A tryptophan sits beside a phenylalanine in a loop between strands of the target, a DUF4136 domain-containing protein from Hymenobacter. The candidate binder is a helical minibinder of 80 residues. All structures and effects described here come from computer predictions evaluated at the binding interface, and none is measured.

Target sequence: MKLLLPALALTAAGLTGCISTRTAPLPADGAAQVYFTRLPERPYRELAYVEATGNAFTTRPQLLRKLQQQQARLQGDALVQVRYDFVFWWPHAGAVVVKYQ

Starting binder: MSEAEIREDFRWLMEGFKPGHLLIRRLRRNGLLPPGLERAVEEFKRDLRAFYRQYPRFKRNAPPEEAEEFERLIREALAQ

Modelled complex:
Amino acid sequence: MKLLLPALALTAAGLTGCISTRTAPLPADGAAQVYFTRLPERPYRELAYVEATGNAFTTRPQLLRKLQQQQARLQGDALVQVRYDFVFWWPHAGAVVVKYQ
Amino acid sequence: MSEAEIREDFRWLMEGFKPGHLLIRRLRRNGLLPPGLERAVEEFKRDLRAFYRQYPRFKRNAPPEEAEEFERLIREALAQ
């Protein structure tokens, strides 16, 4: 019984993850330290290039949240040069995680 | 999400979908579709069916000509 409940929870989480949506409008400039076309005005170093690939019809806010999770994991301060495109027909996003100096 | 944000993401997703679908269609018509890509296509079609159930919501926010073209391409992709 106990093992079945965890298995059901994992299945539901998987389905939720595949279908889940987020209301994540593009953050205001500098909100959550996300930069699309501008660069931060303070000095920084680049930590890593990060990418997120969605399934079919993953939205841009959902991709951004995945990038922000990578930023947090790397203990970075901001995402710069965030861009959205496609790998074949799969939604995709990339950015550079930076650390302020 | 606002209706405007839904429309913008709809158009962005269409821009990604159309070239990929047309490439798959060309490859299939010429007998060049690799079996591994067939699996990826079937997985994509599953997601496309789920999207199509929500499509009336997105269709309301698109110009009629774009909506009709997208719907035609969706039906084509789901059929083959």

Each mutant is compared with the parent sequence, meaning the best design so far. Swaps are always in the binder.

## Positions 13 and 16

What does L13W+G16I do to the starting binder? The pair is computed to be unfavorable. Both swaps add hydrophobic bulk to the first helix, but neither the start nor the mutant can be placed reliably on the target. There are no contacts to explain this uncertain result, and the parent sequence stays.

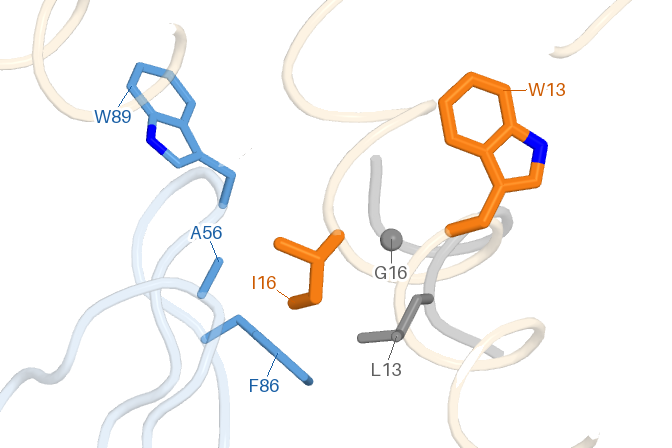
L13W+G16I near target A56, F86 and W89, with old side chains in gray, new ones in orange and target residues in blue. Each close-up shows one of several predicted models, with close polar atoms joined by dashes; some don't hold up in repeat predictions, and the text doesn't count them.

## Positions 9 and 61

How does D9E+N61Y fare? Predicted affinity increases, and both swaps are carried forward. The binder now takes up a well-defined position. E9, in its first helix, lies against target T59 and R60, forming a salt bridge with R60 and a hydrogen bond to its backbone. Y61, in the second helix, makes no consistent contact. Glutamate reaches one carbon farther than aspartate, which plausibly brings the charge within range, though the two swaps are not tested separately.

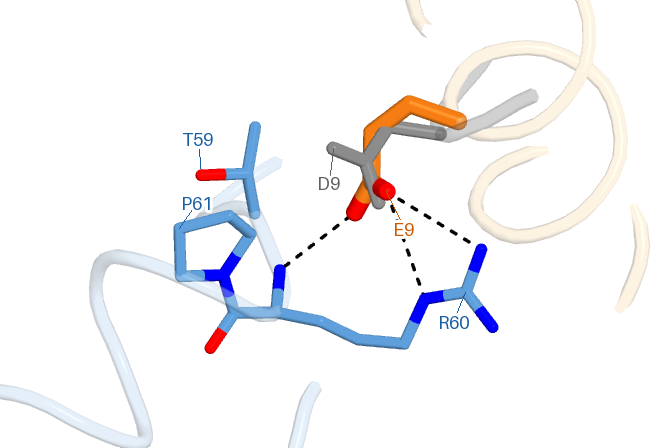
D9E with target T59, R60 and P61.

## Alanine at position 9

What happens with E9A? The modelled interaction gets much weaker, so E9 stays. Alanine has no carboxylate to pair with target R60 and little length to lay against T59. The binder no longer settles in any reliable position, suggesting that the glutamate anchors it.

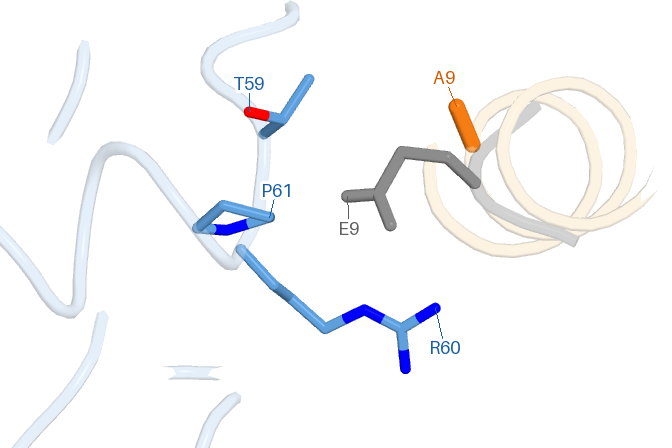
E9A beside target T59, R60 and P61.

## Methionine at position 9

And E9M? This swap is expected to hurt badly and is dropped. Methionine is about as long as glutamate but cannot form the salt bridge to target R60, and the binder's placement again becomes uncertain. Taken with the original aspartate, this suggests that the position needs reach and negative charge together.

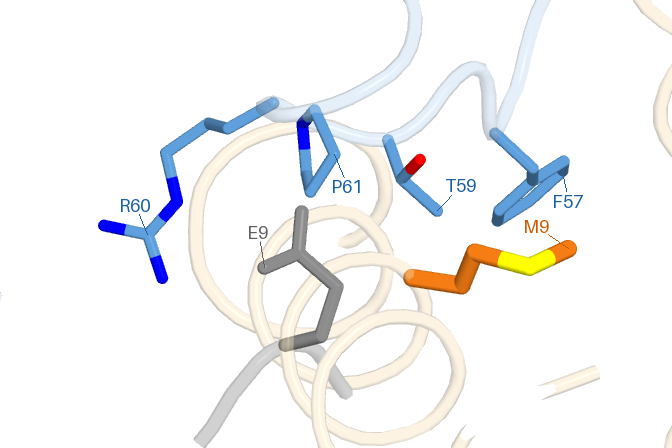
E9M near target F57, T59, R60 and P61.

## Positions 12 and 21

What comes of W12V+H21M? Predicted affinity decreases sharply, and neither swap is kept. In the parent sequence, W12 of the first helix nestles among target R60, Y84, F86 and P91, while H21 only grazes target W89. The mutant has no dependable binding arrangement. Valine is probably too small to replace a ring on that largely aromatic patch, but H21M may share the blame.

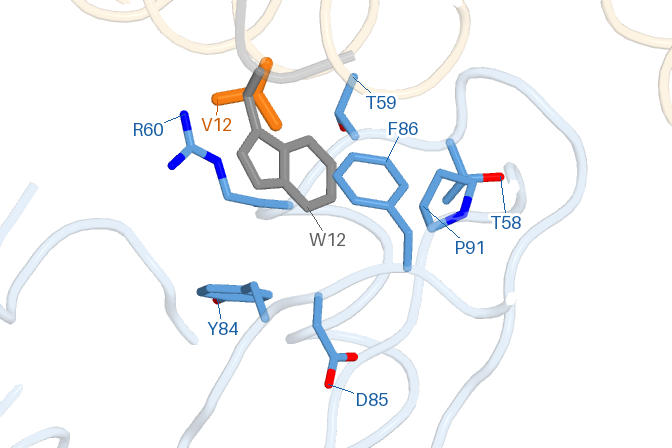
W12V with target residues including R60, Y84, F86 and P91.

## Positions 19 and 40

How does the binder respond to P19V+A40I? The pair is expected to help and joins the parent sequence. A40, in the second helix, only brushes target W89 and W90, whereas the larger I40 rests properly against W89. V19 lightly touches target F88, where proline had no lasting contact, and may also make the first helix more regular.

The binder shifts as well. Its E9, W12 and E15 gain contact with target P61, D85 and F86, respectively. Its E8 loses a salt bridge to target R60, and its F17 and I24 leave target F57 and F88. With so much moving, neither swap can take the credit alone.

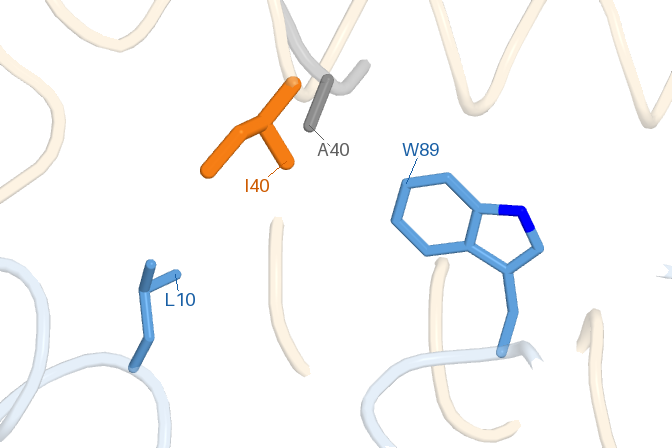
A40I with target L10 and W89.

## Position 26

What is the effect of R26P? It is predicted to weaken binding greatly, so R26 remains. Neither residue holds a contact with the target, but proline lacks the backbone NH that a helix uses for hydrogen bonding, and it may distort the first helix. The binder moves, and its W12, E15 and L23 lose touch with target D85, F86 and F88, respectively, although its E8 regains the salt bridge to target R60.

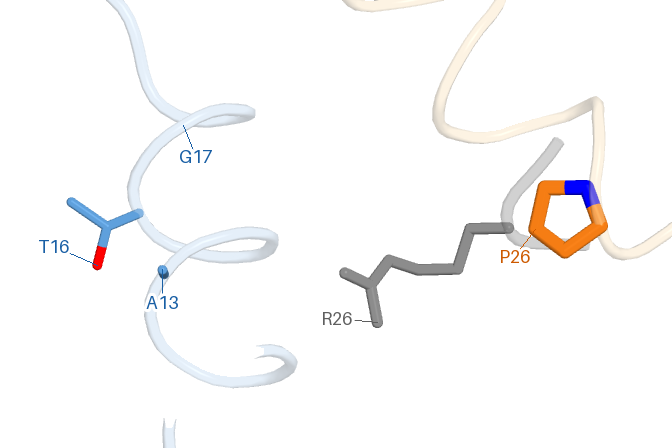
R26P with target A13, T16 and G17.

## Position 13

Does L13I make a difference? It does: the modelled interaction gets weaker, and leucine is retained. Both side chains lie against target F57 from the first helix, so the contacts do not explain the loss. Isoleucine branches closer to the backbone, which may suit the helix less well and could account for the binder's change in position.

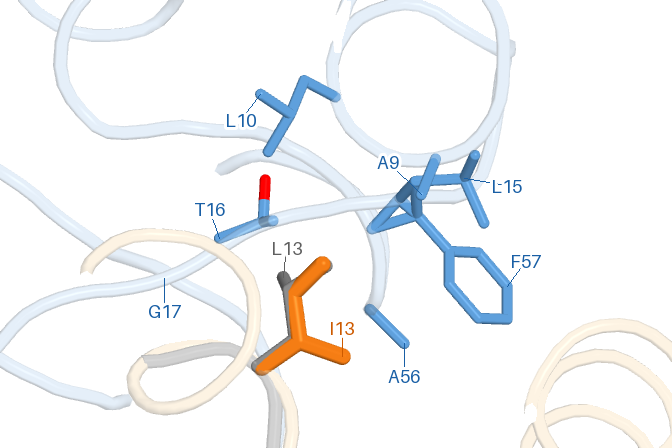
L13I with target residues including A56 and F57.

## Position 12

Where does W12F lead? The swap is computed to be favorable and is carried forward. Phenylalanine keeps the tryptophan's contacts with target R60, Y84, F86 and P91, while giving up those with target R22 and D85. The smaller ring may sit more snugly in this patch as the binder adjusts. Alongside the mutant containing valine, this points to an aromatic ring of moderate size.

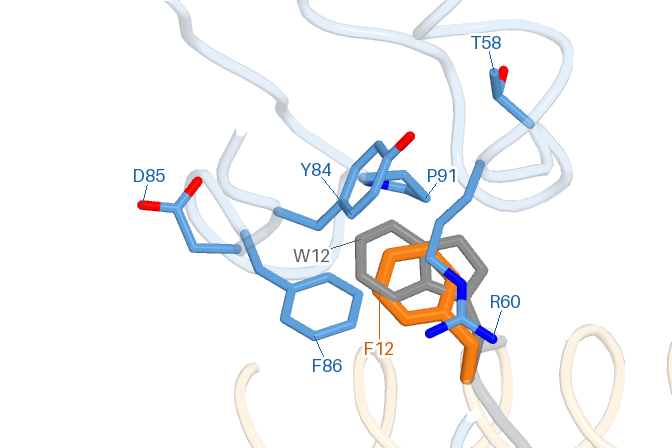
W12F among target R60, Y84, D85, F86 and P91.

## Position 23

What does L23R bring? It is predicted to strengthen binding and enters the parent sequence. Leucine, in the first helix, leans on target F88, whereas arginine hydrogen-bonds to the backbone of target F86 and F88. The binder shifts, and its I40 loses contact with target F88. A long hydrogen-bond donor seems to gain more from the backbone here than leucine does from hydrophobic contact.

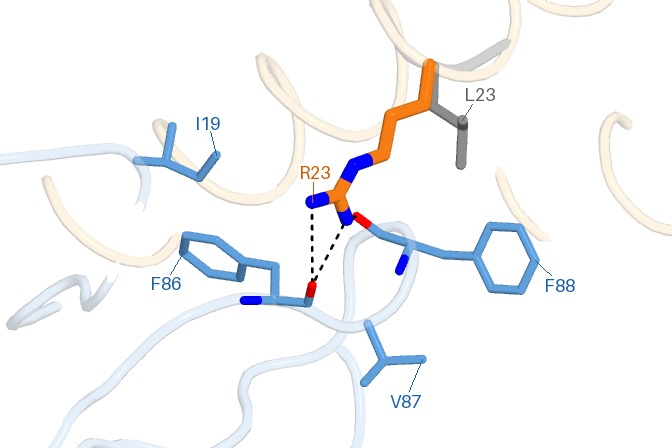
L23R beside target F86, V87 and F88.

## Positions 9 and 44

How does E9L+F44L turn out? Predicted affinity decreases steeply, and the parent sequence stands. Leucine cannot reproduce the salt bridge and hydrogen bond between E9 and target R60. F44L also removes a ring in the second helix that rests against target W89. The mutant finds no reliable placement. The earlier swaps at position 9 suggest that losing glutamate would be enough, so the cost of F44L is unknown.

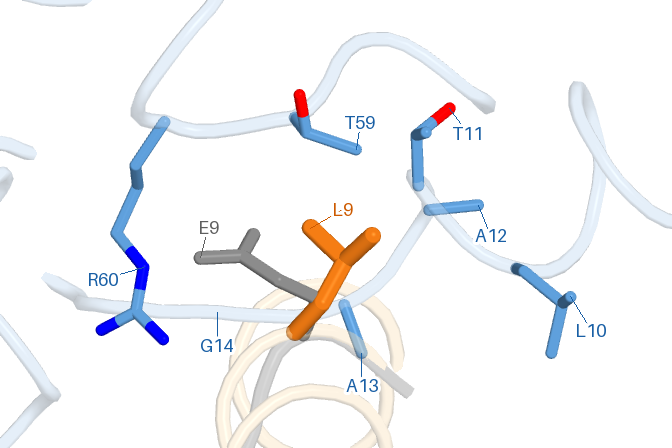
E9L with target residues including T59 and R60.

## Positions 1 and 58

What follows from M1P+F58M? Predicted affinity is essentially unchanged, and the pair is not adopted. Position 1, in the loop at the binder's tip, has no regular target contact with either residue. F58, in the second helix, just skims target P6 and L10, and methionine loses even that. The binder shifts, but these peripheral contacts appear to count for little.

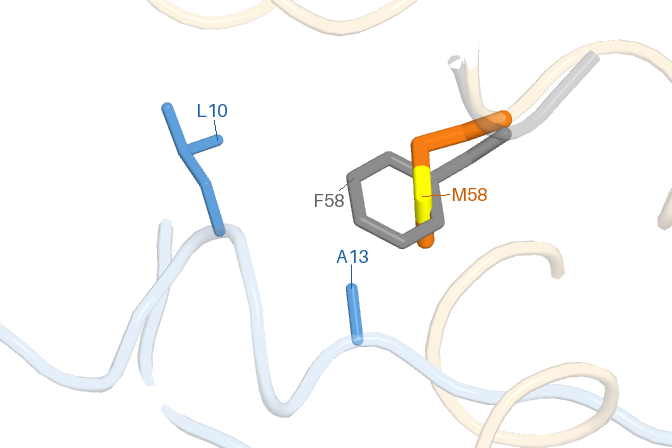
F58M near target L10 and A13.

## Position 20

What about G20Y? It is computed to be strongly unfavorable, so glycine stays. G20, in the first helix, lies just within reach of target F88 and W89, and with tyrosine the binder cannot be positioned reliably. The likely reason is crowding: glycine lets the helix approach the aromatic loop closely, leaving no room for another ring.

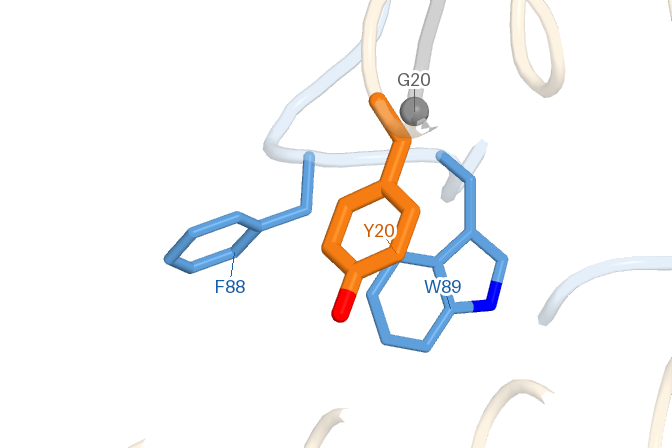
G20Y next to target F88 and W89.

## Position 11

Does R11L change the prediction? The modelled interaction stays about as strong, and R11 is retained. Neither side chain maintains a contact with the target from this spot in the first helix. A shift lets binder R23 lie against target F88, with no clear benefit overall.

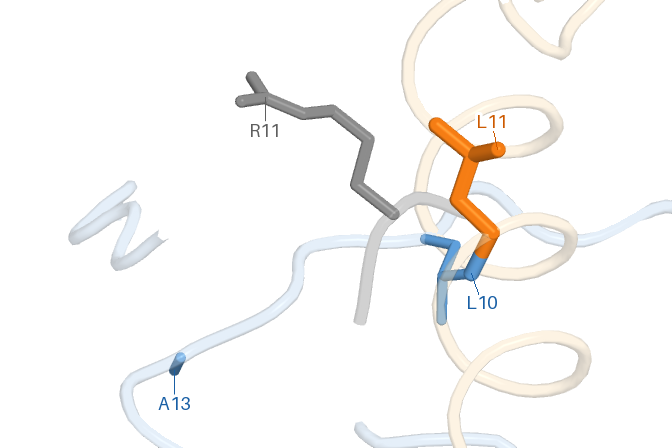
R11L with target L10 and A13.

## Positions 23 and 43

What results from R23P+E43D? The pair is expected to hurt severely and is set aside. Proline cannot make arginine's hydrogen bonds to the backbone of target F86 and F88, and it may bend the first helix. E43D shortens a side chain in the second helix that runs against target W89. Either could contribute to the loss of a well-defined complex.

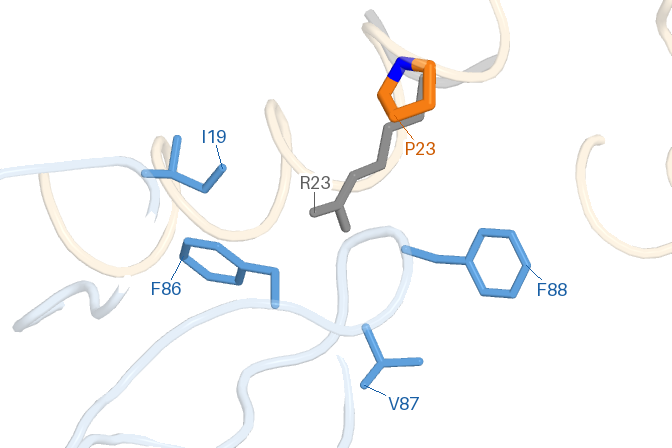
R23P beside target F86, V87 and F88.

## Positions 9 and 47

How does E9S+D47G compare with the parent sequence? The modelled interaction gets far weaker, and both swaps are discarded. Serine is polar, but it is short and uncharged, making it a poor substitute for E9 at target R60. Glycine removes the D47 side chain, which touches target A56 and hydrogen-bonds to target W89 from the second helix. No trustworthy arrangement remains, and the share due to D47G cannot be separated out.

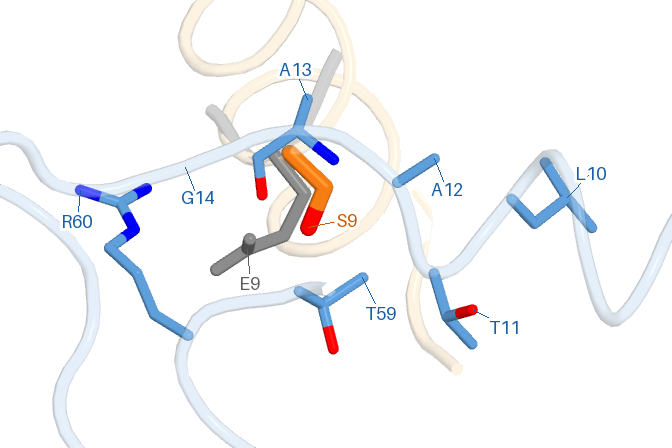
E9S with target residues including T59 and R60.

## Positions 15 and 51

What does E15L+F51W do? It is predicted to weaken binding considerably and is not kept. In the first helix, L15 touches target F86 just as E15 does. In the second, W51 meets target F57 just as F51 does. The binder shifts, perhaps to accommodate the larger ring, but the contacts do not explain the drop or reveal which swap causes it.

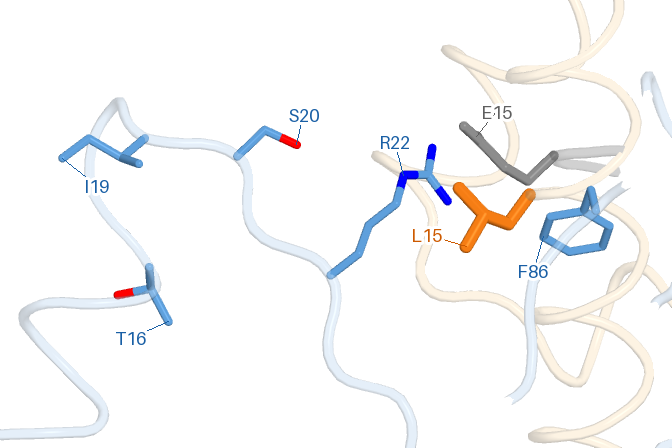
E15L with target residues including R22 and F86.

## What this target wants

The best design carries D9E+W12F+P19V+L23R+A40I+N61Y. Its predicted binding is far stronger than that of the start, and its interface is modelled with confidence.

Final binder: MSEAEIREEFRFLMEGFKVGHLRIRRLRRNGLLPPGLERIVEEFKRDLRAFYRQYPRFKRYAPPEEAEEFERLIREALAQ

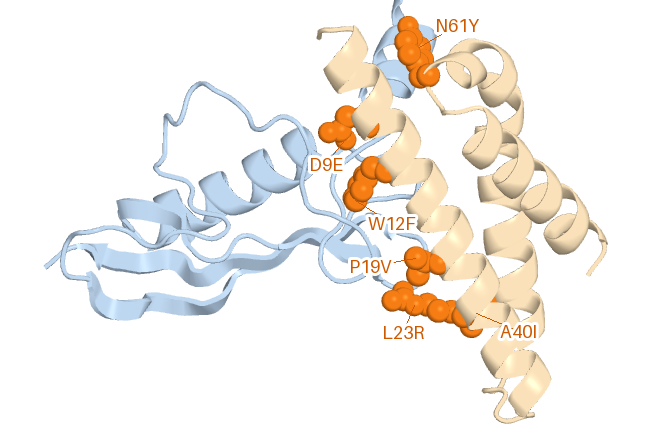
The whole final complex, with the target in pale blue, the binder in pale orange and side chains that differ from the start as orange spheres.

The predictions favor a first helix that carries a long, acidic side chain at position 9, where glutamate pairs with target R60. They also favor phenylalanine at 12, set among target R60, Y84, F86 and P91, and arginine at 23, reaching the backbone of target F86 and F88. Leucine at 13 is preferred to isoleucine against target F57.

Target W89 is surrounded by binder F17, I40, E43, F44 and D47, which offer nonpolar surface and a hydrogen bond from D47. Binder A50 and F51 cover target F57, and binder E15 lies against target F86. The evidence for these residues is less direct, because each is either changed only in a pair or left untested.

The predictions argue against an uncharged residue at binder position 9, a bulky ring at 20 and proline in the first helix around 23 to 26. They also suggest keeping a ring at 12. The swaps tried at 1, 11 and 58, where the binder has little or no target contact, offer no expected gain.